The target is a cupin domain protein from Campylobacter.

Target sequence: MKICKFNKTHFDNVKADLLYEDSLSKEICISMQKNSTMKEHFAPYPIKVQVLRGNIEFYVEDEKFILSELDMIAVNAKIKHSLKANEDSIIRLTLSLNDTISRVKEVLDK

Starting minibinder sequence: GKPLKPVFTKEEKKEYQEIYDKIDIENMTPQEKKLMEAYGEVQFWAAFGDNPEAQKKLKEAQKKLKKEVKKYKAEKAKSQ

The predicted pose of the binder on its target:
Amino acid sequence: MKICKFNKTHFDNVKADLLYEDSLSKEICISMQKNSTMKEHFAPYPIKVQVLRGNIEFYVEDEKFILSELDMIAVNAKIKHSLKANEDSIIRLTLSLNDTISRVKEVLDK
Amino acid sequence: GKPLKPVFTKEEKKEYQEIYDKIDIENMTPQEKKLMEAYGEVQFWAAFGDNPEAQKKLKEAQKKLKKEVKKYKAEKAKSQ
Repeated sequence: MKICKFNKTHFDNVKADLLYEDSLSKEICISMQKNSTMKEHFAPYPIKVQVLRGNIEFYVEDEKFILSELDMIAVNAKIKHSLKANEDSIIRLTLSLNDTISRVKEVLDK
Repeated sequence: GKPLKPVFTKEEKKEYQEIYDKIDIENMTPQEKKLMEAYGEVQFWAAFGDNPEAQKKLKEAQKKLKKEVKKYKAEKAKSQ
């Protein structure tokens, strides 16, 4: 068991901190200063992007989504996306490195 | 800051995309997982632009990816 803390108080452009990692996933804290951006990119794994504080613009497949505090967007692997922070923002990024949820369900469903 | 170089050459981009398209993300070998992890690190750090700390991480990830691609190609040639 490990406690991951996403309590950032200083915002300077875009910073990333790896808070937790095992063979199944990574948990990353991204802090974004107001008006900072992450350029268009994609992940080779499925990701979940949750706003813990602040407000971001999330651009995917030529669509713009406004994510407010506590909102989450799930993005499949290989889908290009970019971000802009409308406020100083704290983001939880979860990368699923292995599909173990299906394995856990198989065990539990017996 | 310094002008940014492309993350991949045109040849690397094509090659890595072809490899990536062949890998079954839901059923990866341990070697494929290491390759995909390195690929993800490159993509992630590239999104930070000219940030000096991110550029260092990007270079490290690029080296790791090249090594993993070499291993992957060697293993595929052996299996073939």

Every structure and outcome we discuss is a computer prediction, and nothing has been measured at the bench.

## Step 1: Q17V/G40L/Q43W

We begin with Q17V/G40L/Q43W, which is predicted to impair binding relative to the parent, meaning the best design so far. In the starting binder, Gln17 has no stable target contact, Gly40 grazes the target's Pro44, and Gln43 rests against the target's Phe42. The mutant cannot be placed reliably. Two bulky side chains on helix 2 may crowd the interface, but we cannot separate their effects, and we keep the parent.

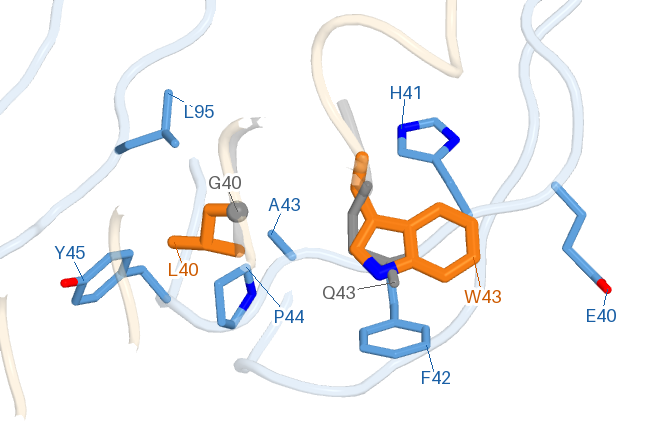
G40L and Q43W, laid onto the parent's pose near target Phe42 and Pro44, with old side chains gray, new ones orange and target residues blue. Dashes in these pictures mark polar contacts in a single prediction; the text goes by what most predictions agree on, which may be fewer bonds.

## Step 2: Q17Y/Q43Y

Q17Y/Q43Y is also predicted to bind more weakly, and is dropped. No dependable complex emerges. Of the two binder glutamines, only Gln43 holds a contact, with target Phe42, so a large ring at position 43 is the likelier culprit, though it never appears alone.

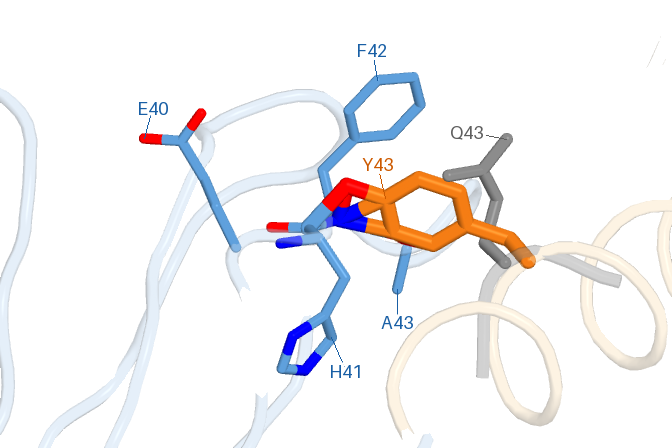
Q43Y beside target His41 and Phe42.

## Step 3: Q17D

With Q17D, predicted binding is essentially unchanged, and the parent stays. Neither glutamine nor aspartate engages the target consistently from this spot on helix 1, so the new charge seems to lack a partner in this pose.

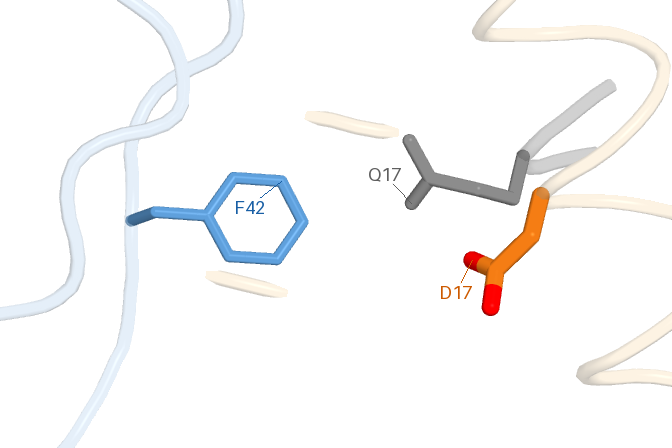
Q17D shown with target Phe42.

## Step 4: Y20A

Y20A makes little predicted difference and is not kept. The binder's Tyr20, on helix 1, lies against target Pro44 and Lys78. Alanine gives up that packing, while its backbone hydrogen-bonds to Lys78. Either the ring contributes little overall, or the new bond compensates.

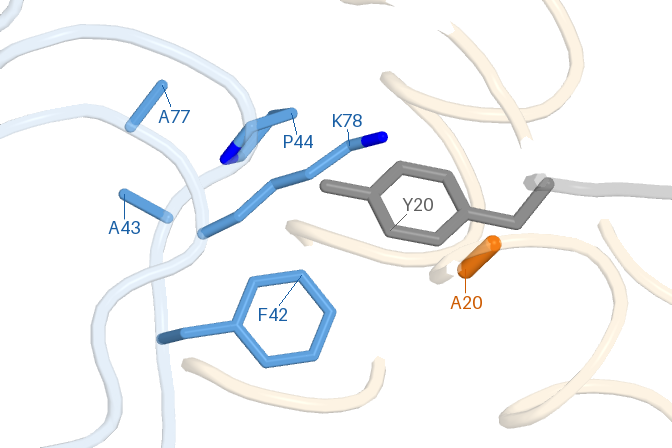
Y20A near target Pro44 and Lys78.

## Step 5: Y39I

Y39I leaves predicted binding about where it was, so the parent stands. Tyrosine and isoleucine both lean on target Phe42 from helix 2, suggesting that a nonpolar surface suffices here, with no need for a ring or hydroxyl.

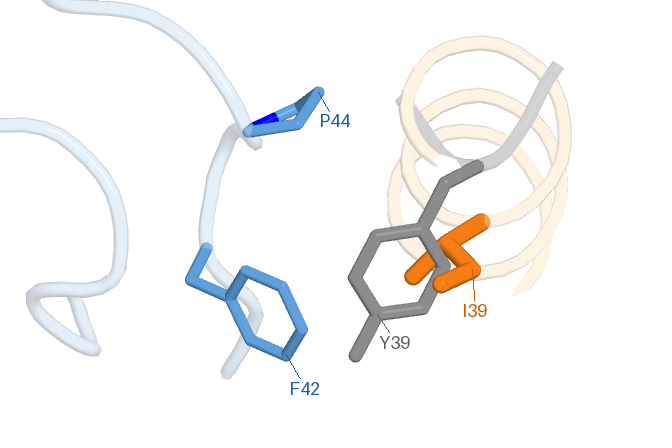
Y39I alongside target Phe42 and Pro44.

## Step 6: G40M

G40M gives a predicted loss and is discarded. The binder's Gly40 only brushes target Pro44, which might look like a gap to fill, yet with methionine the binding mode becomes uncertain. Glycine may be what lets helix 2 lie close to this target loop.

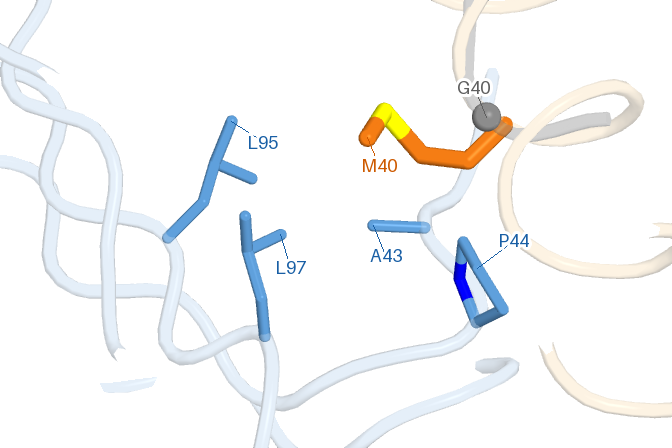
G40M with target Ala43, Pro44, Leu95 and Leu97.

## Step 7: G40I

G40I is likewise predicted to impair binding, so we keep glycine. Its light touch on target Pro44 gives way to a complex that cannot be modelled with confidence. Isoleucine branches near the backbone and methionine is flexible, so their shared loss points to a shortage of room.

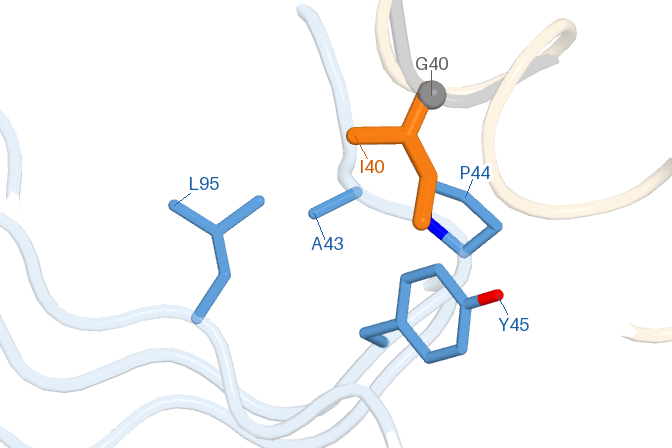
G40I superimposed on the parent's pose, near target Ala43, Pro44 and Tyr45.

## Step 8: I25V

I25V is predicted to bind about as well as the parent, which we retain. From the binder loop between helices 1 and 2, either side chain sits against target Ala77 and Lys78. Isoleucine's extra carbon appears dispensable.

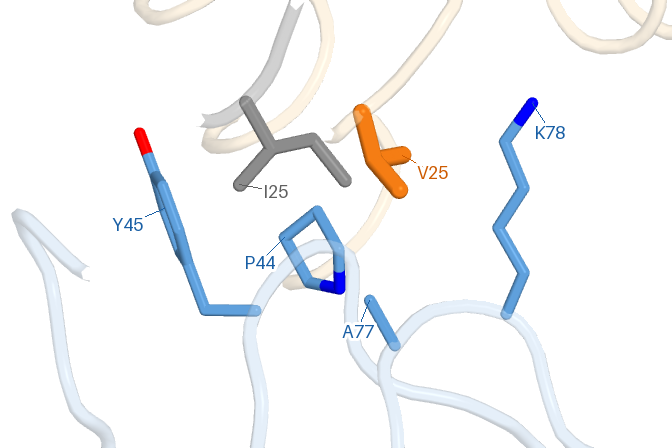
I25V next to target Ala77 and Lys78.

## Step 9: Y39H

Predicted binding is reduced by Y39H, and we set it aside. The binder's Tyr39 contacts target Phe42, whereas the histidine mutant finds no convincing placement. Since isoleucine is tolerated, histidine is probably too polar a neighbour for that phenyl ring.

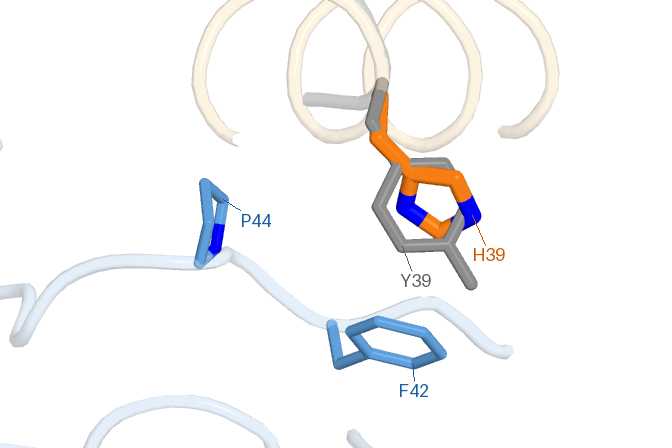
Y39H near target Phe42 and Pro44.

## Step 10: M36F

M36F is a predicted loss, and the parent remains. The binder's Met36, on helix 2, fits against target Pro44, but with phenylalanine the docking becomes unreliable. A broad, rigid ring may not fit where a flexible chain does.

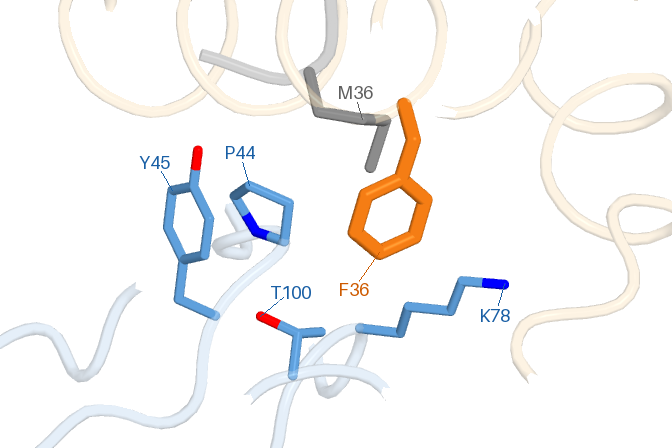
M36F among target Pro44, Tyr45 and Lys78.

## Step 11: P30L/M36L/F44W

P30L/M36L/F44W is predicted to improve binding and becomes the parent. All three mutations lie on helix 2. Binder position 30 has no lasting target contact before or after. Leu36 keeps methionine's contact with target Pro44 and adds Phe42 and Lys78. The binder's Trp44 covers target Ala16, Ile30 and Leu93, as phenylalanine does, and also reaches Met38, while binder Trp45 loses Ala16.

Fuller coverage of these largely nonpolar surfaces plausibly explains the gain, but no single mutation can claim it.

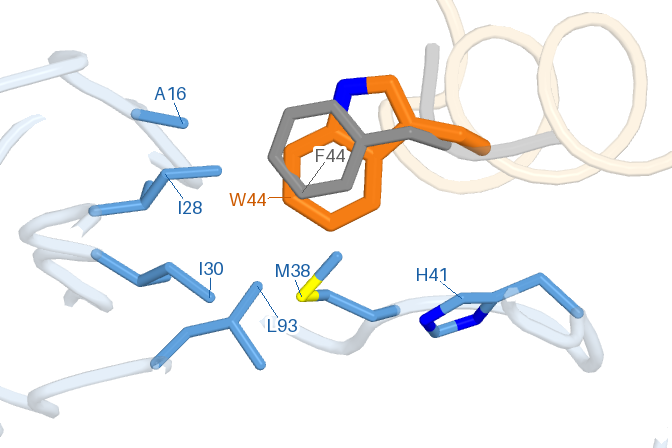
F44W with target Ala16, Ile30, Met38 and Leu93.

## Step 12: L36R

L36R is predicted to bind far more weakly, so leucine stays. The binder's Leu36 nestles among target Phe42, Pro44 and Lys78, and the arginine mutant has no trustworthy pose. A long, positive side chain probably suits neither the nonpolar rings nor the nearby lysine.

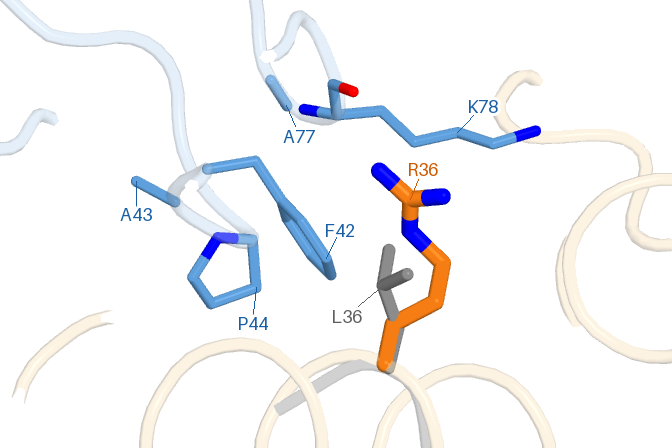
L36R overlaid on the parent's pose, with target Phe42, Pro44 and Lys78.

## Step 13: Y20A

Y20A, now on a different parent, brings a large predicted gain and is carried forward. Here the binder's Tyr20 contacts target Phe42 and Lys78, hydrogen-bonding to the lysine through both its backbone and its side chain. Alanine keeps only the bond from its backbone. The pose shifts, the backbone of binder Asp21 bonds to target Lys78, and binder Gln43 bonds to the backbone of target Phe42.

Removing the ring may let the binder settle more favorably. Recall that this mutation is neutral in step 4: its value depends on the surrounding sequence.

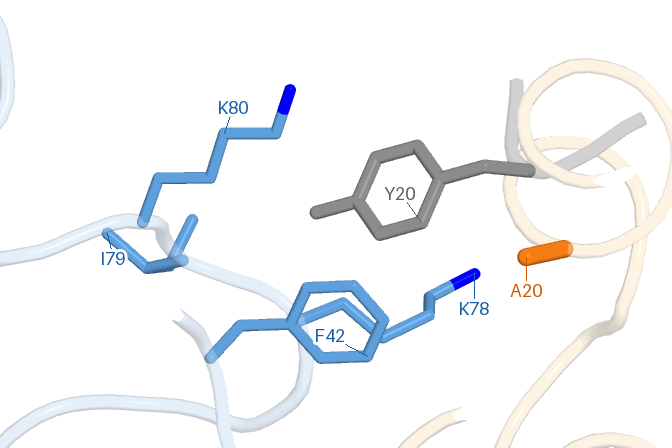
Y20A beside target Phe42, Lys78 and Lys80.

## Step 14: E41K/F48I

E41K/F48I sharply reduces predicted binding and is rejected. Binder position 41 has no persistent partner in either parent or mutant. At the end of helix 2, Phe48 spans target Val14, Ala16 and Met38, while isoleucine reaches only Val14. Binder Gln43 also loses its hydrogen bond, and new packing by binder Leu36 and Ala47 does not make up the difference. Lost aromatic coverage is a likely cause, though the charge reversal may contribute.

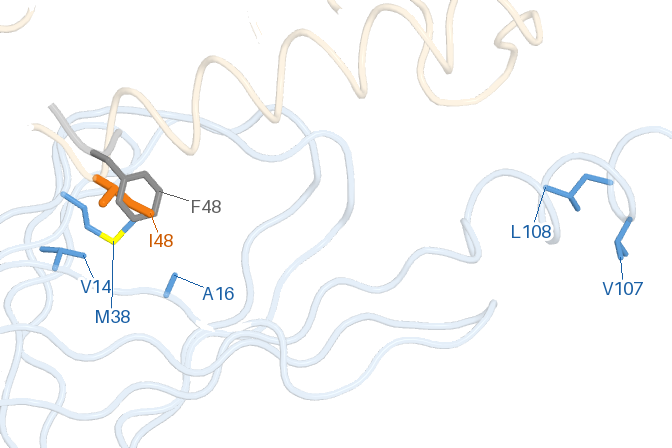
F48I with target Val14, Ala16 and Met38.

## Step 15: Q17D/E37D

Q17D/E37D is predicted to bind more tightly, giving us a new parent. Where binder Gln17 merely skims target Phe42 and Lys80, aspartate forms a salt bridge with Lys80. On helix 2, Asp37 preserves glutamate's packing and hydrogen bond with target Tyr45, using a shorter side chain.

The pose moves again. The backbone of binder Ile25 bonds to target Asn98, and binder Lys33 bonds to target Tyr45. In exchange, binder Asp21 and Leu36 let go of target Lys78, binder Trp44 leaves target Met38, and binder Lys13 approaches the like charge of target Lys80. The salt bridge is an appealing explanation, but Q17D alone is neutral on the starting design, and we cannot divide the credit here.

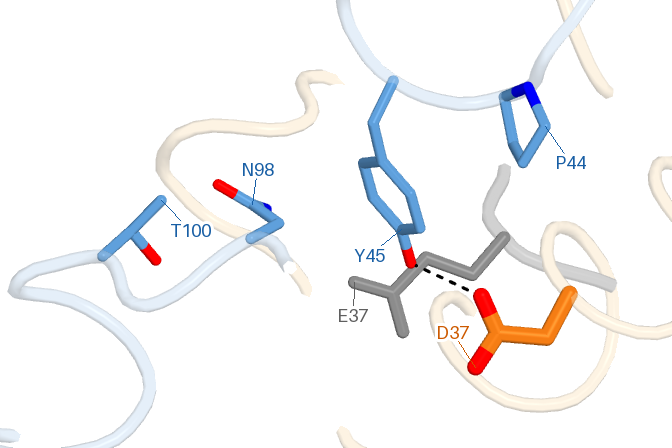
E37D near target Tyr45 and Asn98.

## Step 16: D17H/T29K/A47Y

D17H/T29K/A47Y produces a large predicted loss and goes no further. In the parent, Asp17 pairs with target Lys80, and the loop residue Thr29 has no regular target contact. Binder Ala47 tucks against target Met38 and His41, with a backbone-to-backbone hydrogen bond to Lys39. The mutant's position is too uncertain to read contacts from. Tyrosine could pry those backbones apart, and histidine removes the salt bridge's negative charge, so either may matter.

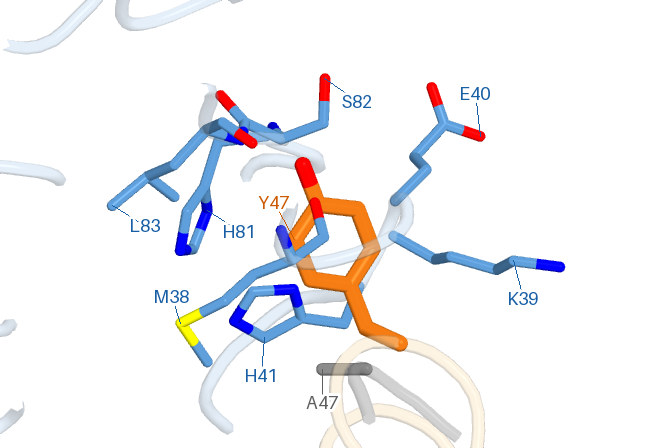
A47Y laid onto the parent's pose, near target Met38, Lys39 and His41.

## Step 17: I25Q/D37L/G49E

I25Q/D37L/G49E is predicted to impair binding severely, and the parent stays. Binder positions 25 and 37 both remain against target Tyr45. Gln25 trades the backbone bond to target Asn98 for a bond to the backbone of target Pro44. Leu37 gains target Leu97 but cannot hydrogen-bond to Tyr45, and binder Lys33 loses its bond to that tyrosine too. In the loop after helix 2, Glu49 turns glycine's faint contact with target Lys39 into packing and a salt bridge.

So attractive new contacts can accompany a loss. The broken bonds around Tyr45 may outweigh them, but the contacts do not settle it.

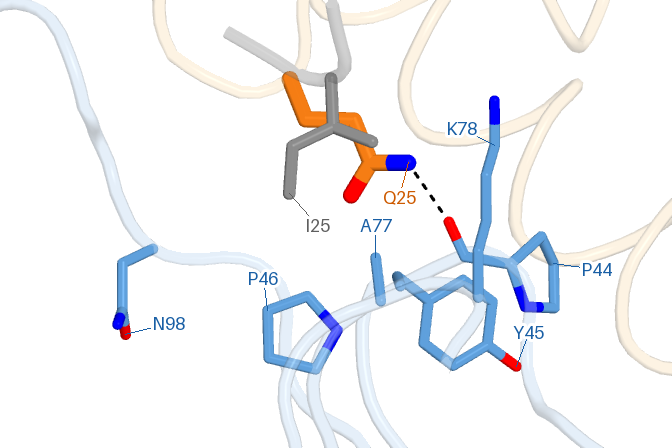
I25Q with target Pro44, Tyr45 and Asn98.

## Step 18: D17E/W44F/E60K

With D17E/W44F/E60K, predicted binding is greatly reduced, and we keep the parent. Binder Glu17 retains the charge but loses the salt bridge to target Lys80. Binder Phe44 contacts target Ala16, Ile30 and Met38, giving up tryptophan's hold on Ile28 and Leu93. Position 60, on helix 3, has no stable contact either way.

Elsewhere, binder Gln43 loses its packing with target His41 and its bond to Phe42, although binder Asp21, Trp45 and Phe48 gain contacts. Both the acid's length and the ring's size may matter, but neither is tested alone.

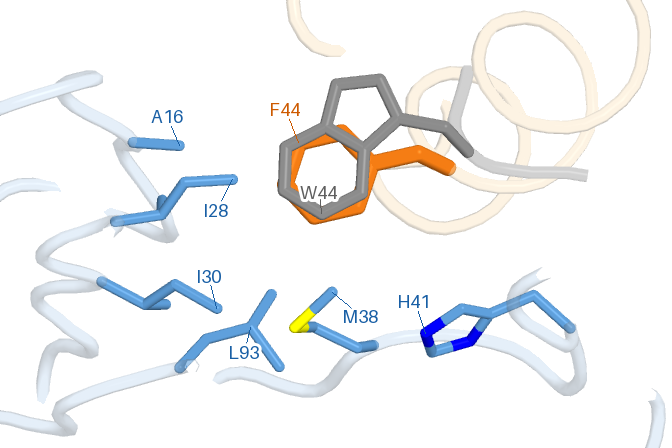
W44F among target Ala16, Ile28, Ile30, Met38 and Leu93.

## Step 19: F8L/K13E

F8L/K13E has no appreciable effect on predicted binding and is not adopted. Binder position 8, in a loop, holds no target contact with either residue. On helix 1, Glu13 removes the like-charge pairing with target Lys80 without forming a salt bridge, and binder Asp21 regains its backbone bond to target Lys78. The repulsion apparently costs little.

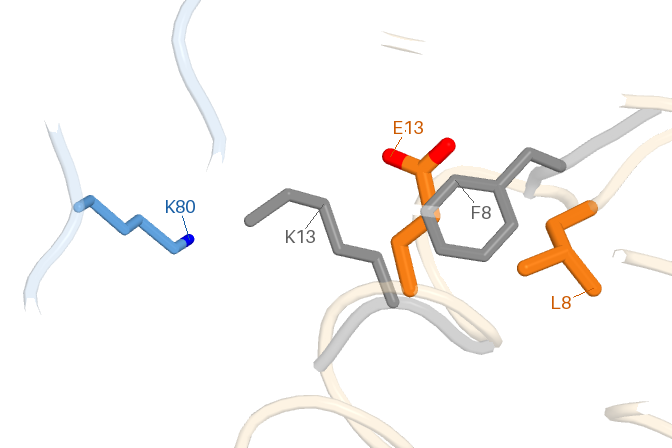
K13E and F8L shown with target Lys80.

## What the predictions favor

The best design overall comes from step 15 and carries Q17D/Y20A/P30L/M36L/E37D/F44W. It is predicted to bind far more tightly than the start, with a confidently modelled interface.

Final sequence: GKPLKPVFTKEEKKEYDEIADKIDIENMTLQEKKLLDAYGEVQWWAAFGDNPEAQKKLKEAQKKLKKEVKKYKAEKAKSQ

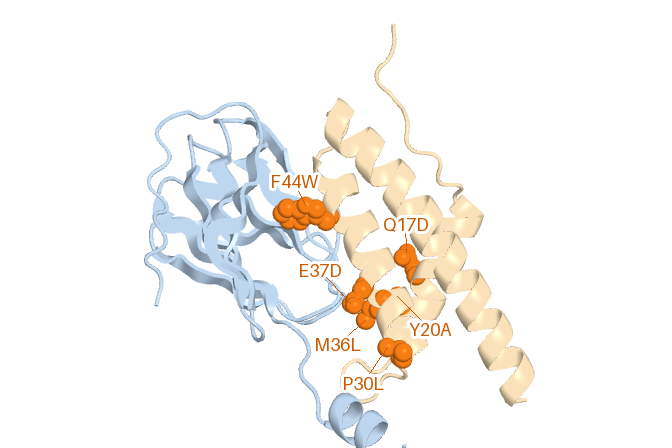
The whole final complex, with the target pale blue, the binder pale orange and side chains that differ from the start as orange spheres.

So what does this target want? The predictions favor large aromatics at binder positions 44 and 48, where tryptophan and phenylalanine cover the target's nonpolar strand residues Val14, Ala16, Ile28, Met38 and Leu93. Along the target loop from Lys39 to Pro44, they favor a close-fitting binder helix: leucine at 36, a hydrophobic side chain at 39, glycine at 40, and Gln43 and Ala47 hydrogen-bonding to the target's backbone.

Around target Tyr45, the favored binder offers nonpolar packing from Ile25 and Met28, and hydrogen bonds from Lys33 and Asp37. On helix 1, Ala20 bonds through its backbone to target Lys78 and Asp17 pairs with target Lys80, though both accompany predicted gains only after helix 2 has changed.

The predictions argue against bulk at binder position 40, phenylalanine or arginine at 36, and histidine at 39. Less certainly, because these mutations come in groups, they discourage large rings at 43 and 47, smaller side chains at 44 and 48, and giving up the hydrogen bonds to target Tyr45.